Antibody Fv changes at a helix and loop site on a Pacificibacter barrel protein

An aspartate sitting just after a pair of glycines in a helix is the landmark of this site on the Stress responsive A/B Barrel Domain protein from Pacificibacter. It puts a negative charge beside a stretch of exposed backbone, with a neighboring helix on one side and a glycine-rich loop on the other. All structures and outcomes here are computed, and none is measured.

Target sequence: MIIHSVYCAIRAETEQKKIDAVFAKLEKLVTVCDGLLSFQTGPNIDLEHKSQKFTHGFVMKFDSQSALEAYAVHPDHIAAGGDLVAICEGGGDGIMVFDLAV

Starting Fv: VH: QVQLQQPGAELVKPGASVRLSCKASGYTSRFVINYWVRQRPGQGLQSIGGIITYNDDTNFNERFKTKATLTVDKSSSIAYLQLNSLTSEDSAVYYCTREPVPFYDFDDEYWGQGTLVTVSA VL: DIQMTQTTSSLSASLGDRVTISCRASQDVDDRVNWYQQKPDGTVKLLIYYAPFLASGVSSRFSGSGSGTDYSLTIKNLEQEDIATYFCQQTGVDPLTFGGGTKLEIK

Predicted complex (target, then binder):
Amino acid sequence: MIIHSVYCAIRAETEQKKIDAVFAKLEKLVTVCDGLLSFQTGPNIDLEHKSQKFTHGFVMKFDSQSALEAYAVHPDHIAAGGDLVAICEGGGDGIMVFDLAV
Amino acid sequence: QVQLQQPGAELVKPGASVRLSCKASGYTSRFVINYWVRQRPGQGLQSIGGIITYNDDTNFNERFKTKATLTVDKSSSIAYLQLNSLTSEDSAVYYCTREPVPFYDFDDEYWGQGTLVTVSA
Amino acid sequence: DIQMTQTTSSLSASLGDRVTISCRASQDVDDRVNWYQQKPDGTVKLLIYYAPFLASGVSSRFSGSGSGTDYSLTIKNLEQEDIATYFCQQTGVDPLTFGGGTKLEIK
Repeated sequence: MIIHSVYCAIRAETEQKKIDAVFAKLEKLVTVCDGLLSFQTGPNIDLEHKSQKFTHGFVMKFDSQSALEAYAVHPDHIAAGGDLVAICEGGGDGIMVFDLAV
Repeated sequence: QVQLQQPGAELVKPGASVRLSCKASGYTSRFVINYWVRQRPGQGLQSIGGIITYNDDTNFNERFKTKATLTVDKSSSIAYLQLNSLTSEDSAVYYCTREPVPFYDFDDEYWGQGTLVTVSA
Repeated sequence: DIQMTQTTSSLSASLGDRVTISCRASQDVDDRVNWYQQKPDGTVKLLIYYAPFLASGVSSRFSGSGSGTDYSLTIKNLEQEDIATYFCQQTGVDPLTFGGGTKLEIK
């Protein structure tokens, strides 16, 4: 099982409805990508004040590394990822990823 | 770091076909989107077309729809461009490329060094 | 196919100058515009992606801007190694297309 965690530094001026649209597009990947088991997101409450610039994020669970690899090349993922990059501070520099094998 | 390895040159006769290869190697050796670009002497860059490795969907610049065929061998990470019915106007450098994907390395080399195709009687 | 137009085909400037290279798309490409540097030896390097974003390892002397149909690349404090041809590319609408290029020379 792979836990794919993505944290992003969304630009402060980005409208909430645009953020919601990008995350809705990412959530739909659960119905499209085989072996993608779940998508979870929510407000970053940052109780310890350690998030730095990374104001938003989501977590996906994959049943295997092969499922994650198929997701990585899926055209719908590429499109959603491009939309995410476009609203991040510094583009791709505003995205941090952890892939944990559990 | 990803590198795209292309043969340096191909000499072909008019009317023949050629298949150009491009091997991806390195830490993340898979193509996500492979596309090809040609550059005739003293000219700008012309997009030929691309292939998406997930489903082998292709798209071509209109001028190349009947000239070119694209394939990817996913197991070996080799992309192929086949050019048909070659004429002297097809003499050019042919670059293999990877489209930059926002979630992946932007500091890797995304362009091969090119294959010089010379069409000569 | 989307036409990308670089109206300036060549440009001459002095070391230390600031230059701006323009690119116009025939329709809106959703800011999916990249800029490439082709050195005289033929090697090609990505400088800017998705209009303003600097590619990793690229000097901050390069910057991109624009939206809709009008895009530009700016090079500050020109150096000798900036002698190259600069191409815009759109990736918003298939098939991907390039501008005609702008050759930069240093006096």

HC and LC mark the antibody's heavy and light chains, and residues without either label belong to the target. Numbering is sequential along each chain and follows no antibody scheme. In the starting model, the heavy chain covers the helical surface from Glu69 to Val85, while the light chain meets Asp83 and the loop from Gly90 to Gly92. Each variant is built on the running best and compared with it.

The first variant combines HC F31I, T53I and Y54D. HC Phe31 in CDR-H1 and HC Thr53 in CDR-H2 only graze Val73, whereas HC Tyr54 rests against Val73, His74 and Pro75. The combination is predicted to be deleterious and is dropped. HC Ile31 still grazes Val73, HC Ile53 has no lasting contact, and HC Asp54 just reaches Glu69, although HC Ile52 gains contact with Val73. Trading an aromatic ring for an acid near a glutamate is a plausible cost, but the three changes cannot be separated.

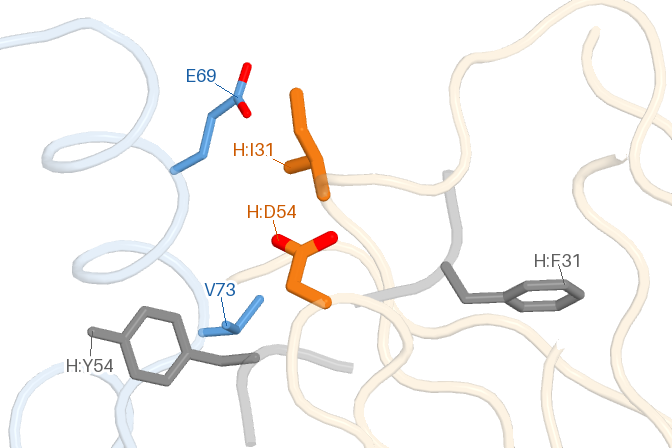
HC Y54D and F31I near Glu69 and Val73, with the old binder laid onto the new pose, old side chains in gray, new ones in orange and target residues in blue. In every panel, a dashed line is a polar contact in that particular model; the text counts only contacts that most of the models share.

Next is HC F103L in CDR-H3, where the phenylalanine lies against His77, Gly81, Leu84 and Ile95. This change is predicted to be neutral, and the starting design remains the running best. The leucine touches Val85 instead, which suggests that the aromatic ring is dispensable and another nonpolar contact can stand in for it.

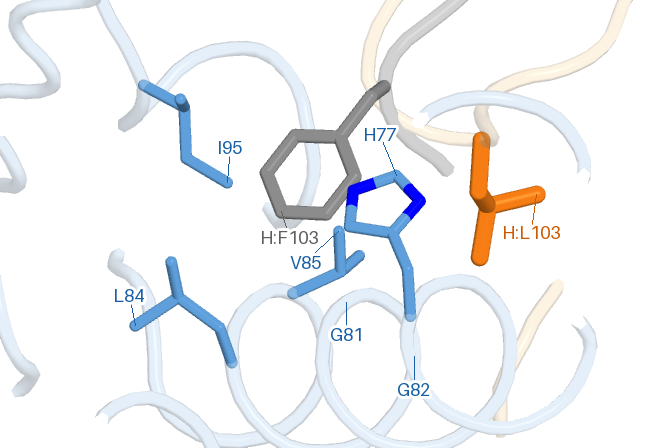
HC F103L with His77, Gly81, Gly82, Leu84, Val85 and Ile95.

HC P102L and F103P then come together with LC L96Y. HC Pro102 covers Gly81, Gly82 and Val85, HC Phe103 has the contacts just described, and LC Leu96 in CDR-L3 has no regular partner on the target. The variant outperforms the start in silico and becomes the running best. The pose shifts, putting HC Leu102 on Ala72 and HC Pro103 on Gly81, while LC Tyr96 stays off the target. HC Phe31 and HC Tyr54 gain Glu69, the latter leaving His74 and Pro75, and HC Tyr104 moves from Ala72 to Ile95. Relocating the proline may reshape the loop and reseat the antibody, though no single change can take the credit.

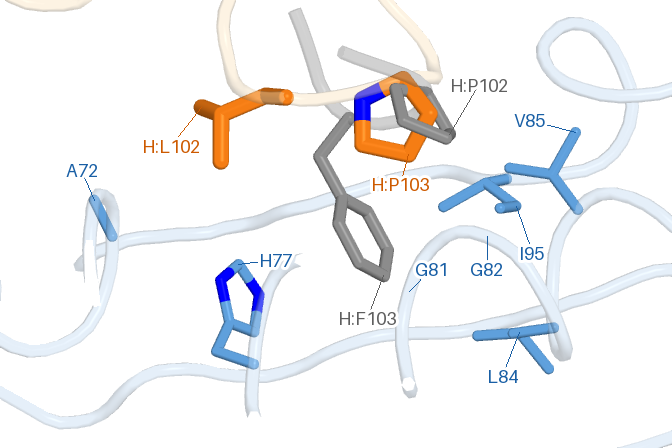
HC P102L and F103P among target residues including Ala72, Gly81, Val85 and Ile95.

HC V101G removes a CDR-H3 side chain that lightly brushes Ala72, Val73 and Ile78. It is predicted to destabilize the complex, so the valine stays. The glycine remains marginally in touch with Ala72 and Ile78, and HC Pro103 gains Ile78. Such small contact differences explain little, but a branched valine may hold the loop in shape better than a flexible glycine.

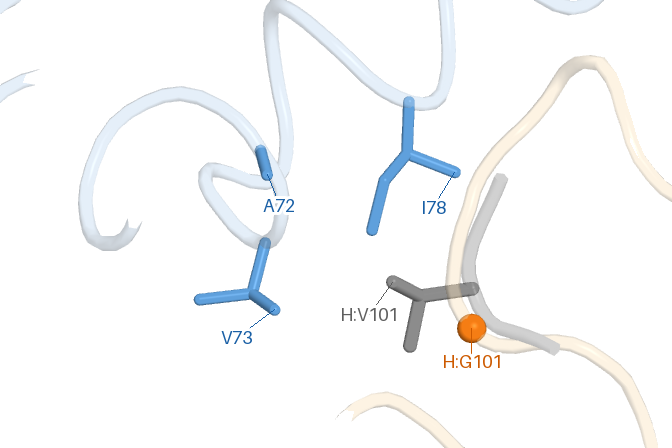
HC V101G beside Ala72, Val73 and Ile78.

On the light chain, LC Y49S is paired with LC F53G. The framework residue LC Tyr49 hydrogen bonds to the backbone of Gly92, and LC Phe53 in CDR-L2 lies across Ala86, Gly90 and Gly91. The pair is predicted to be strongly harmful and is discarded. Neither replacement holds a contact, and new ones from LC Arg32 to Gly82, LC Ala51 to Val85 and LC Pro52 to Gly90 do not compensate. A glycine-rich loop offers mostly backbone, which large flat rings probably cover much better than small residues can.

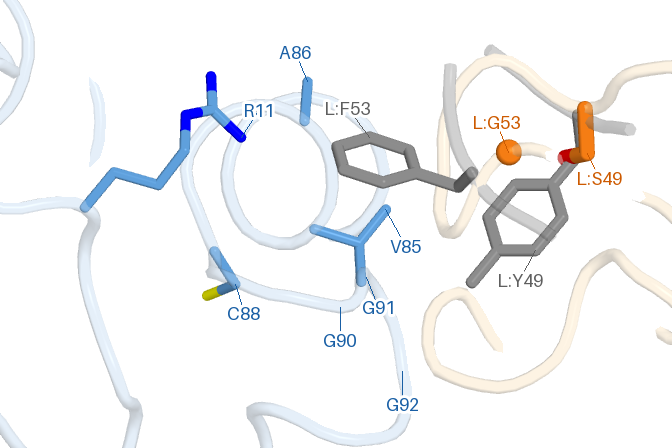
LC Y49S and F53G with target residues including Ala86, Gly90, Gly91 and Gly92.

LC R32I replaces the CDR-L1 arginine that forms a salt bridge with Asp83. In silico it underperforms the running best, which keeps its arginine. The isoleucine only skims Asp83. The likely cost is the lost charge pair, since a short hydrocarbon side chain offers a carboxylate neither an opposite charge nor a hydrogen bond.

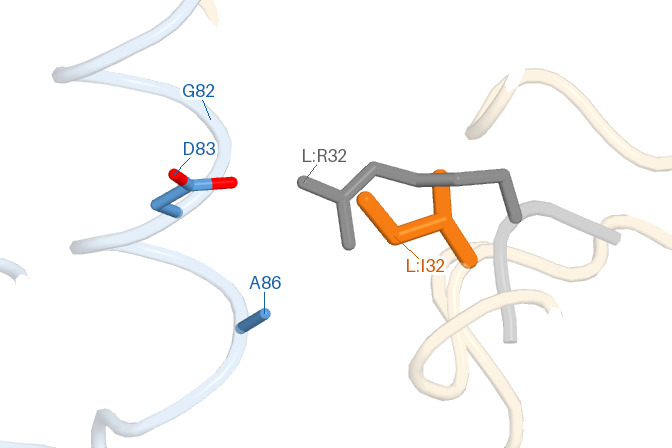
LC R32I next to Gly82, Asp83 and Ala86.

HC E99Q turns an acid into an amide at the base of CDR-H3, where the glutamate has no persistent target contact. The change is predicted to be beneficial and is carried forward. HC Gln99 does not engage the target either, but HC Leu102 moves from Ala72 to Ile78 and Gly81, and HC Pro103 leaves Gly81. The effect looks indirect. Removing the charge might alter the loop's conformation or ease the approach to an acidic surface, and the contacts do not settle which.

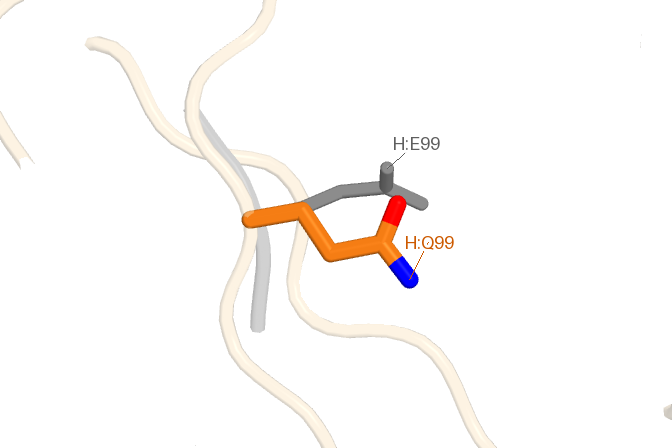
HC E99Q, with no target residue near enough to be drawn.

HC L102H and LC R32A alter the leucine now resting on Ile78 and Gly81 and the arginine paired with Asp83. Together they are predicted to destabilize the complex greatly, and neither is kept. Both new residues lose hold of the target, and LC Tyr50 loses Val85, although HC Tyr104 picks up Leu84. Giving up a nonpolar contact along with the salt bridge may explain why the drop exceeds that for LC R32I.

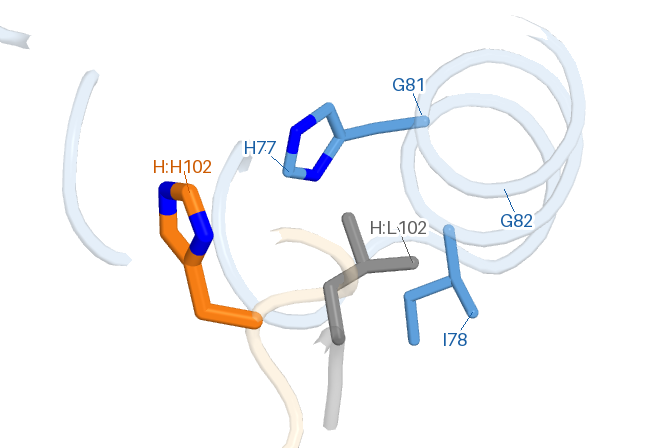
HC L102H near His77, Ile78, Gly81 and Gly82.

LC Y49W puts a larger ring in place of the tyrosine, which in the running best hydrogen bonds to the backbones of Gly90 and Gly92. The prediction is deleterious, and the tyrosine is retained. Tryptophan leans on Val85 and Gly91 without making those bonds. CDR-H3 also adjusts: HC Leu102 returns to Ala72, HC Val101 meets Val73 and HC Pro103 meets His77. Aromatic bulk apparently cannot replace a hydroxyl positioned to bond with the loop.

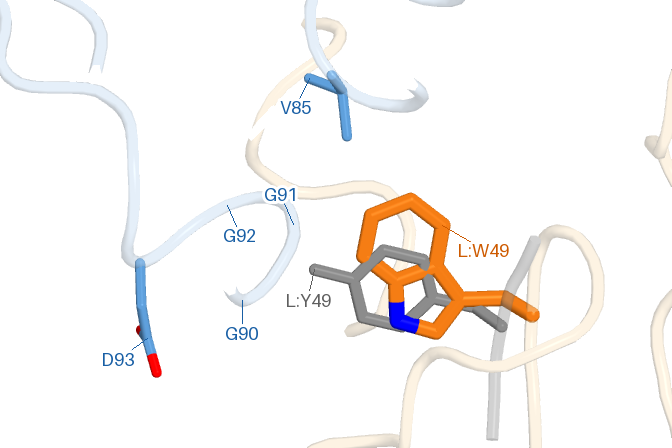
LC Y49W with Val85 and the stretch from Gly90 to Asp93.

HC Y54F removes just the hydroxyl from a ring that sits against Glu69 and Val73. This is predicted to be harmful, leaving the running best as it is. Phenylalanine touches the same residues, so the contacts do not account for the result. A weak polar interaction between the hydroxyl and Glu69 is one possibility.

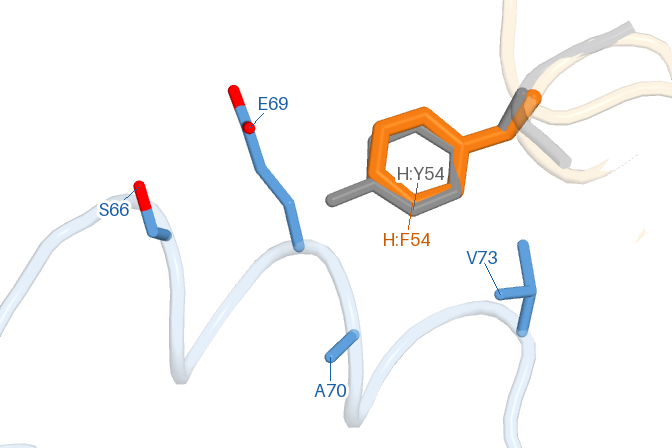
HC Y54F beside Ser66, Glu69, Ala70 and Val73.

Three tyrosines change at once in HC Y54R, HC Y104F and LC Y50S. HC Tyr54 contacts Glu69 and Val73; HC Tyr104 contacts Gly81, Val85, Gly92 and Ile95; and LC Tyr50 in CDR-L2 covers Gly82 and Val85. The variant underperforms by a wide margin in silico and is set aside. The antibody can no longer be placed reliably on the target, so new contacts cannot be read. Disturbing several parts of the interface together may be too much, but the blame cannot be assigned.

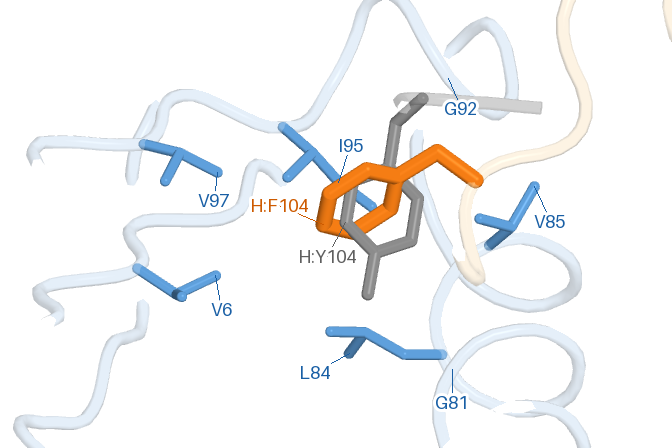
HC Y104F with target residues including Gly81, Val85, Gly92 and Ile95.

Another variant carries HC F31S, HC L102N and LC R32M. Beforehand, HC Phe31 touches Glu69, HC Leu102 touches Ile78 and Gly81, and LC Arg32 pairs with Asp83. The set is predicted to destabilize the complex and is not adopted. HC Ser31 and HC Asn102 make only glancing contact with Val73 and His77, respectively. LC Met32 lies on Gly82, which LC Tyr50 loses, while HC Val101 gains Val73 and HC Pro103 gains Ile78 and Gly81. The missing salt bridge is again a likely contributor, and the two smaller or more polar heavy chain residues may add to the cost.

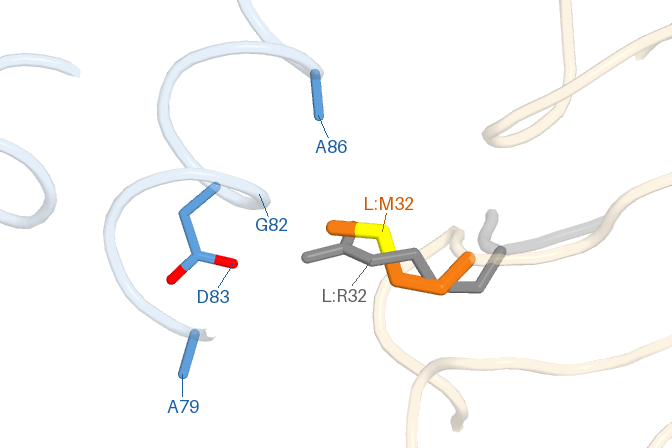
LC R32M near Ala79, Gly82, Asp83 and Ala86.

HC P103I with LC Y49T replaces a proline touching Val85 and the tyrosine bonded to Gly90 and Gly92. The predicted effect is severely deleterious, so both originals stay. HC Ile103 contacts Gly81 and Val85, but LC Thr49 makes no stable contact. HC Leu102 loses Ile78 and Gly81 and LC Phe53 loses Ala86, while LC Asp30 gains a salt bridge with Lys18. Loss of the backbone hydrogen bonds would fit the other LC Tyr49 replacements, though freeing CDR-H3 from its proline could also matter.

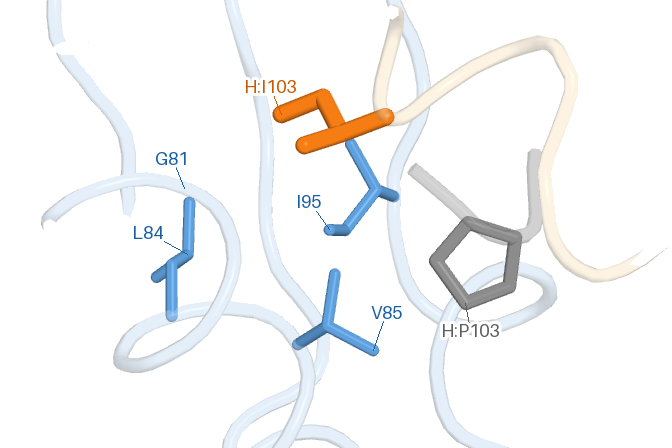
HC P103I with Gly81, Leu84, Val85 and Ile95, the old binder laid onto the new pose.

HC N55S and L102G shorten a CDR-H2 asparagine at the fringe of Val73 and strip the side chain that meets Ile78 and Gly81. This variant underperforms in silico and goes no further. Neither new residue keeps a target contact, although HC Val101 gains Val73 and HC Pro103 gains His77 and Ile78. Lost nonpolar surface or a looser loop could be responsible, but the leucine's role is not isolated.

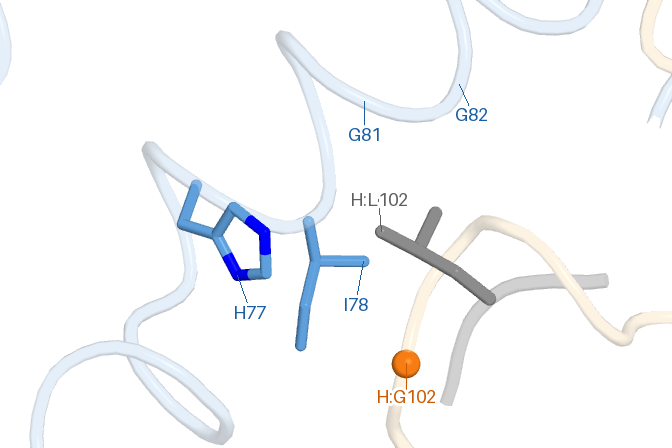
HC L102G beside His77, Ile78, Gly81 and Gly82.

HC Y104S and D107G both fall in CDR-H3. The tyrosine spreads over Gly81, Val85, Gly92 and Ile95, while the aspartate has no consistent target contact. The pair is predicted to stabilize the complex and becomes the running best. HC Ser104 keeps only Ile95, HC Pro103 settles on His77 and Gly81, HC Leu102 leaves Ile78 and Gly81, and HC Tyr54 gains a hydrogen bond to Glu69. A smaller side chain may let the loop sit more comfortably, and removing an acid echoes HC E99Q. Either change could supply the gain.

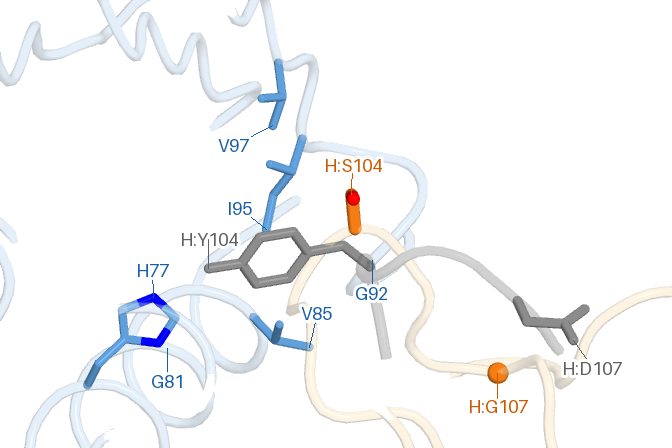
HC Y104S and D107G with His77, Gly81, Val85, Gly92, Ile95 and Val97.

LC Y50R puts a positive charge where the tyrosine covers Gly82, Val85 and Ala86. It is predicted to be harmful and is not kept. The arginine retains Gly82 and forms a salt bridge with Asp83, but gives up Val85 and Ala86. LC Arg32 ends up near the like-charged Lys25, LC Tyr49 loses Gly91, and LC Phe53 loses Arg11. An extra charge pair seems to be worth less here than a ring lying along the helix.

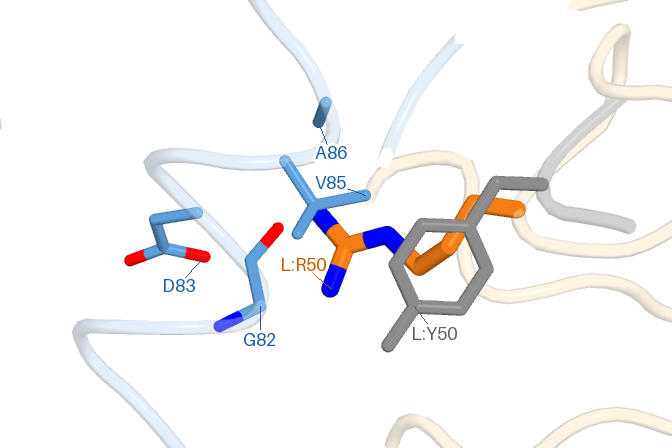
LC Y50R next to Gly82, Asp83, Val85 and Ala86.

The overall best carries HC E99Q, P102L, F103P, Y104S and D107G together with LC L96Y. It far outperforms the starting design in silico, and its interface is modelled with confidence.

Final Fv: VH: QVQLQQPGAELVKPGASVRLSCKASGYTSRFVINYWVRQRPGQGLQSIGGIITYNDDTNFNERFKTKATLTVDKSSSIAYLQLNSLTSEDSAVYYCTRQPVLPSDFGDEYWGQGTLVTVSA VL: DIQMTQTTSSLSASLGDRVTISCRASQDVDDRVNWYQQKPDGTVKLLIYYAPFLASGVSSRFSGSGSGTDYSLTIKNLEQEDIATYFCQQTGVDPYTFGGGTKLEIK

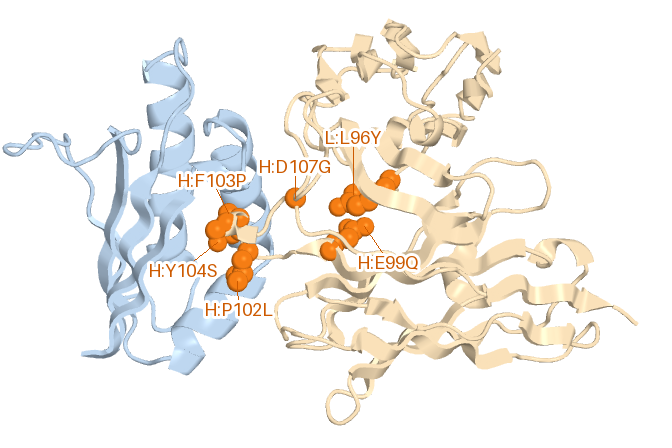
The whole final complex, with the target in pale blue, the binder in pale orange and side chains that differ from the start as orange spheres.

Against this target, the predictions favor a light chain that matches exposed backbone and small side chains with aromatic rings. That means LC Tyr49 hydrogen bonding to Gly90 and Gly92, LC Tyr50 over Gly82, Val85 and Ala86, and probably LC Phe53 against Arg11, Ala86 and the glycine loop, though it is never changed alone. They also favor LC Arg32 as the partner for Asp83, since every variant lacking it underperforms.

On the heavy chain, they favor HC Tyr54 with its hydroxyl at Glu69 and HC Val101 against Val73 and Ile78. In the final model, HC Arg30 adds a salt bridge to Glu69, HC Phe31 and HC Ile52 help cover Val73, and HC Phe106 meets Val85. CDR-H3 does better with glutamine than glutamate at HC 99 and, on the evidence of combined changes, with leucine at HC 102, proline at HC 103 against His77 and Gly81, and small uncharged residues at HC 104 and 107. The predictions argue against glycine at HC 101, losing the hydroxyl at LC 49 or HC 54, and trading the light chain's interface rings for small or charged side chains.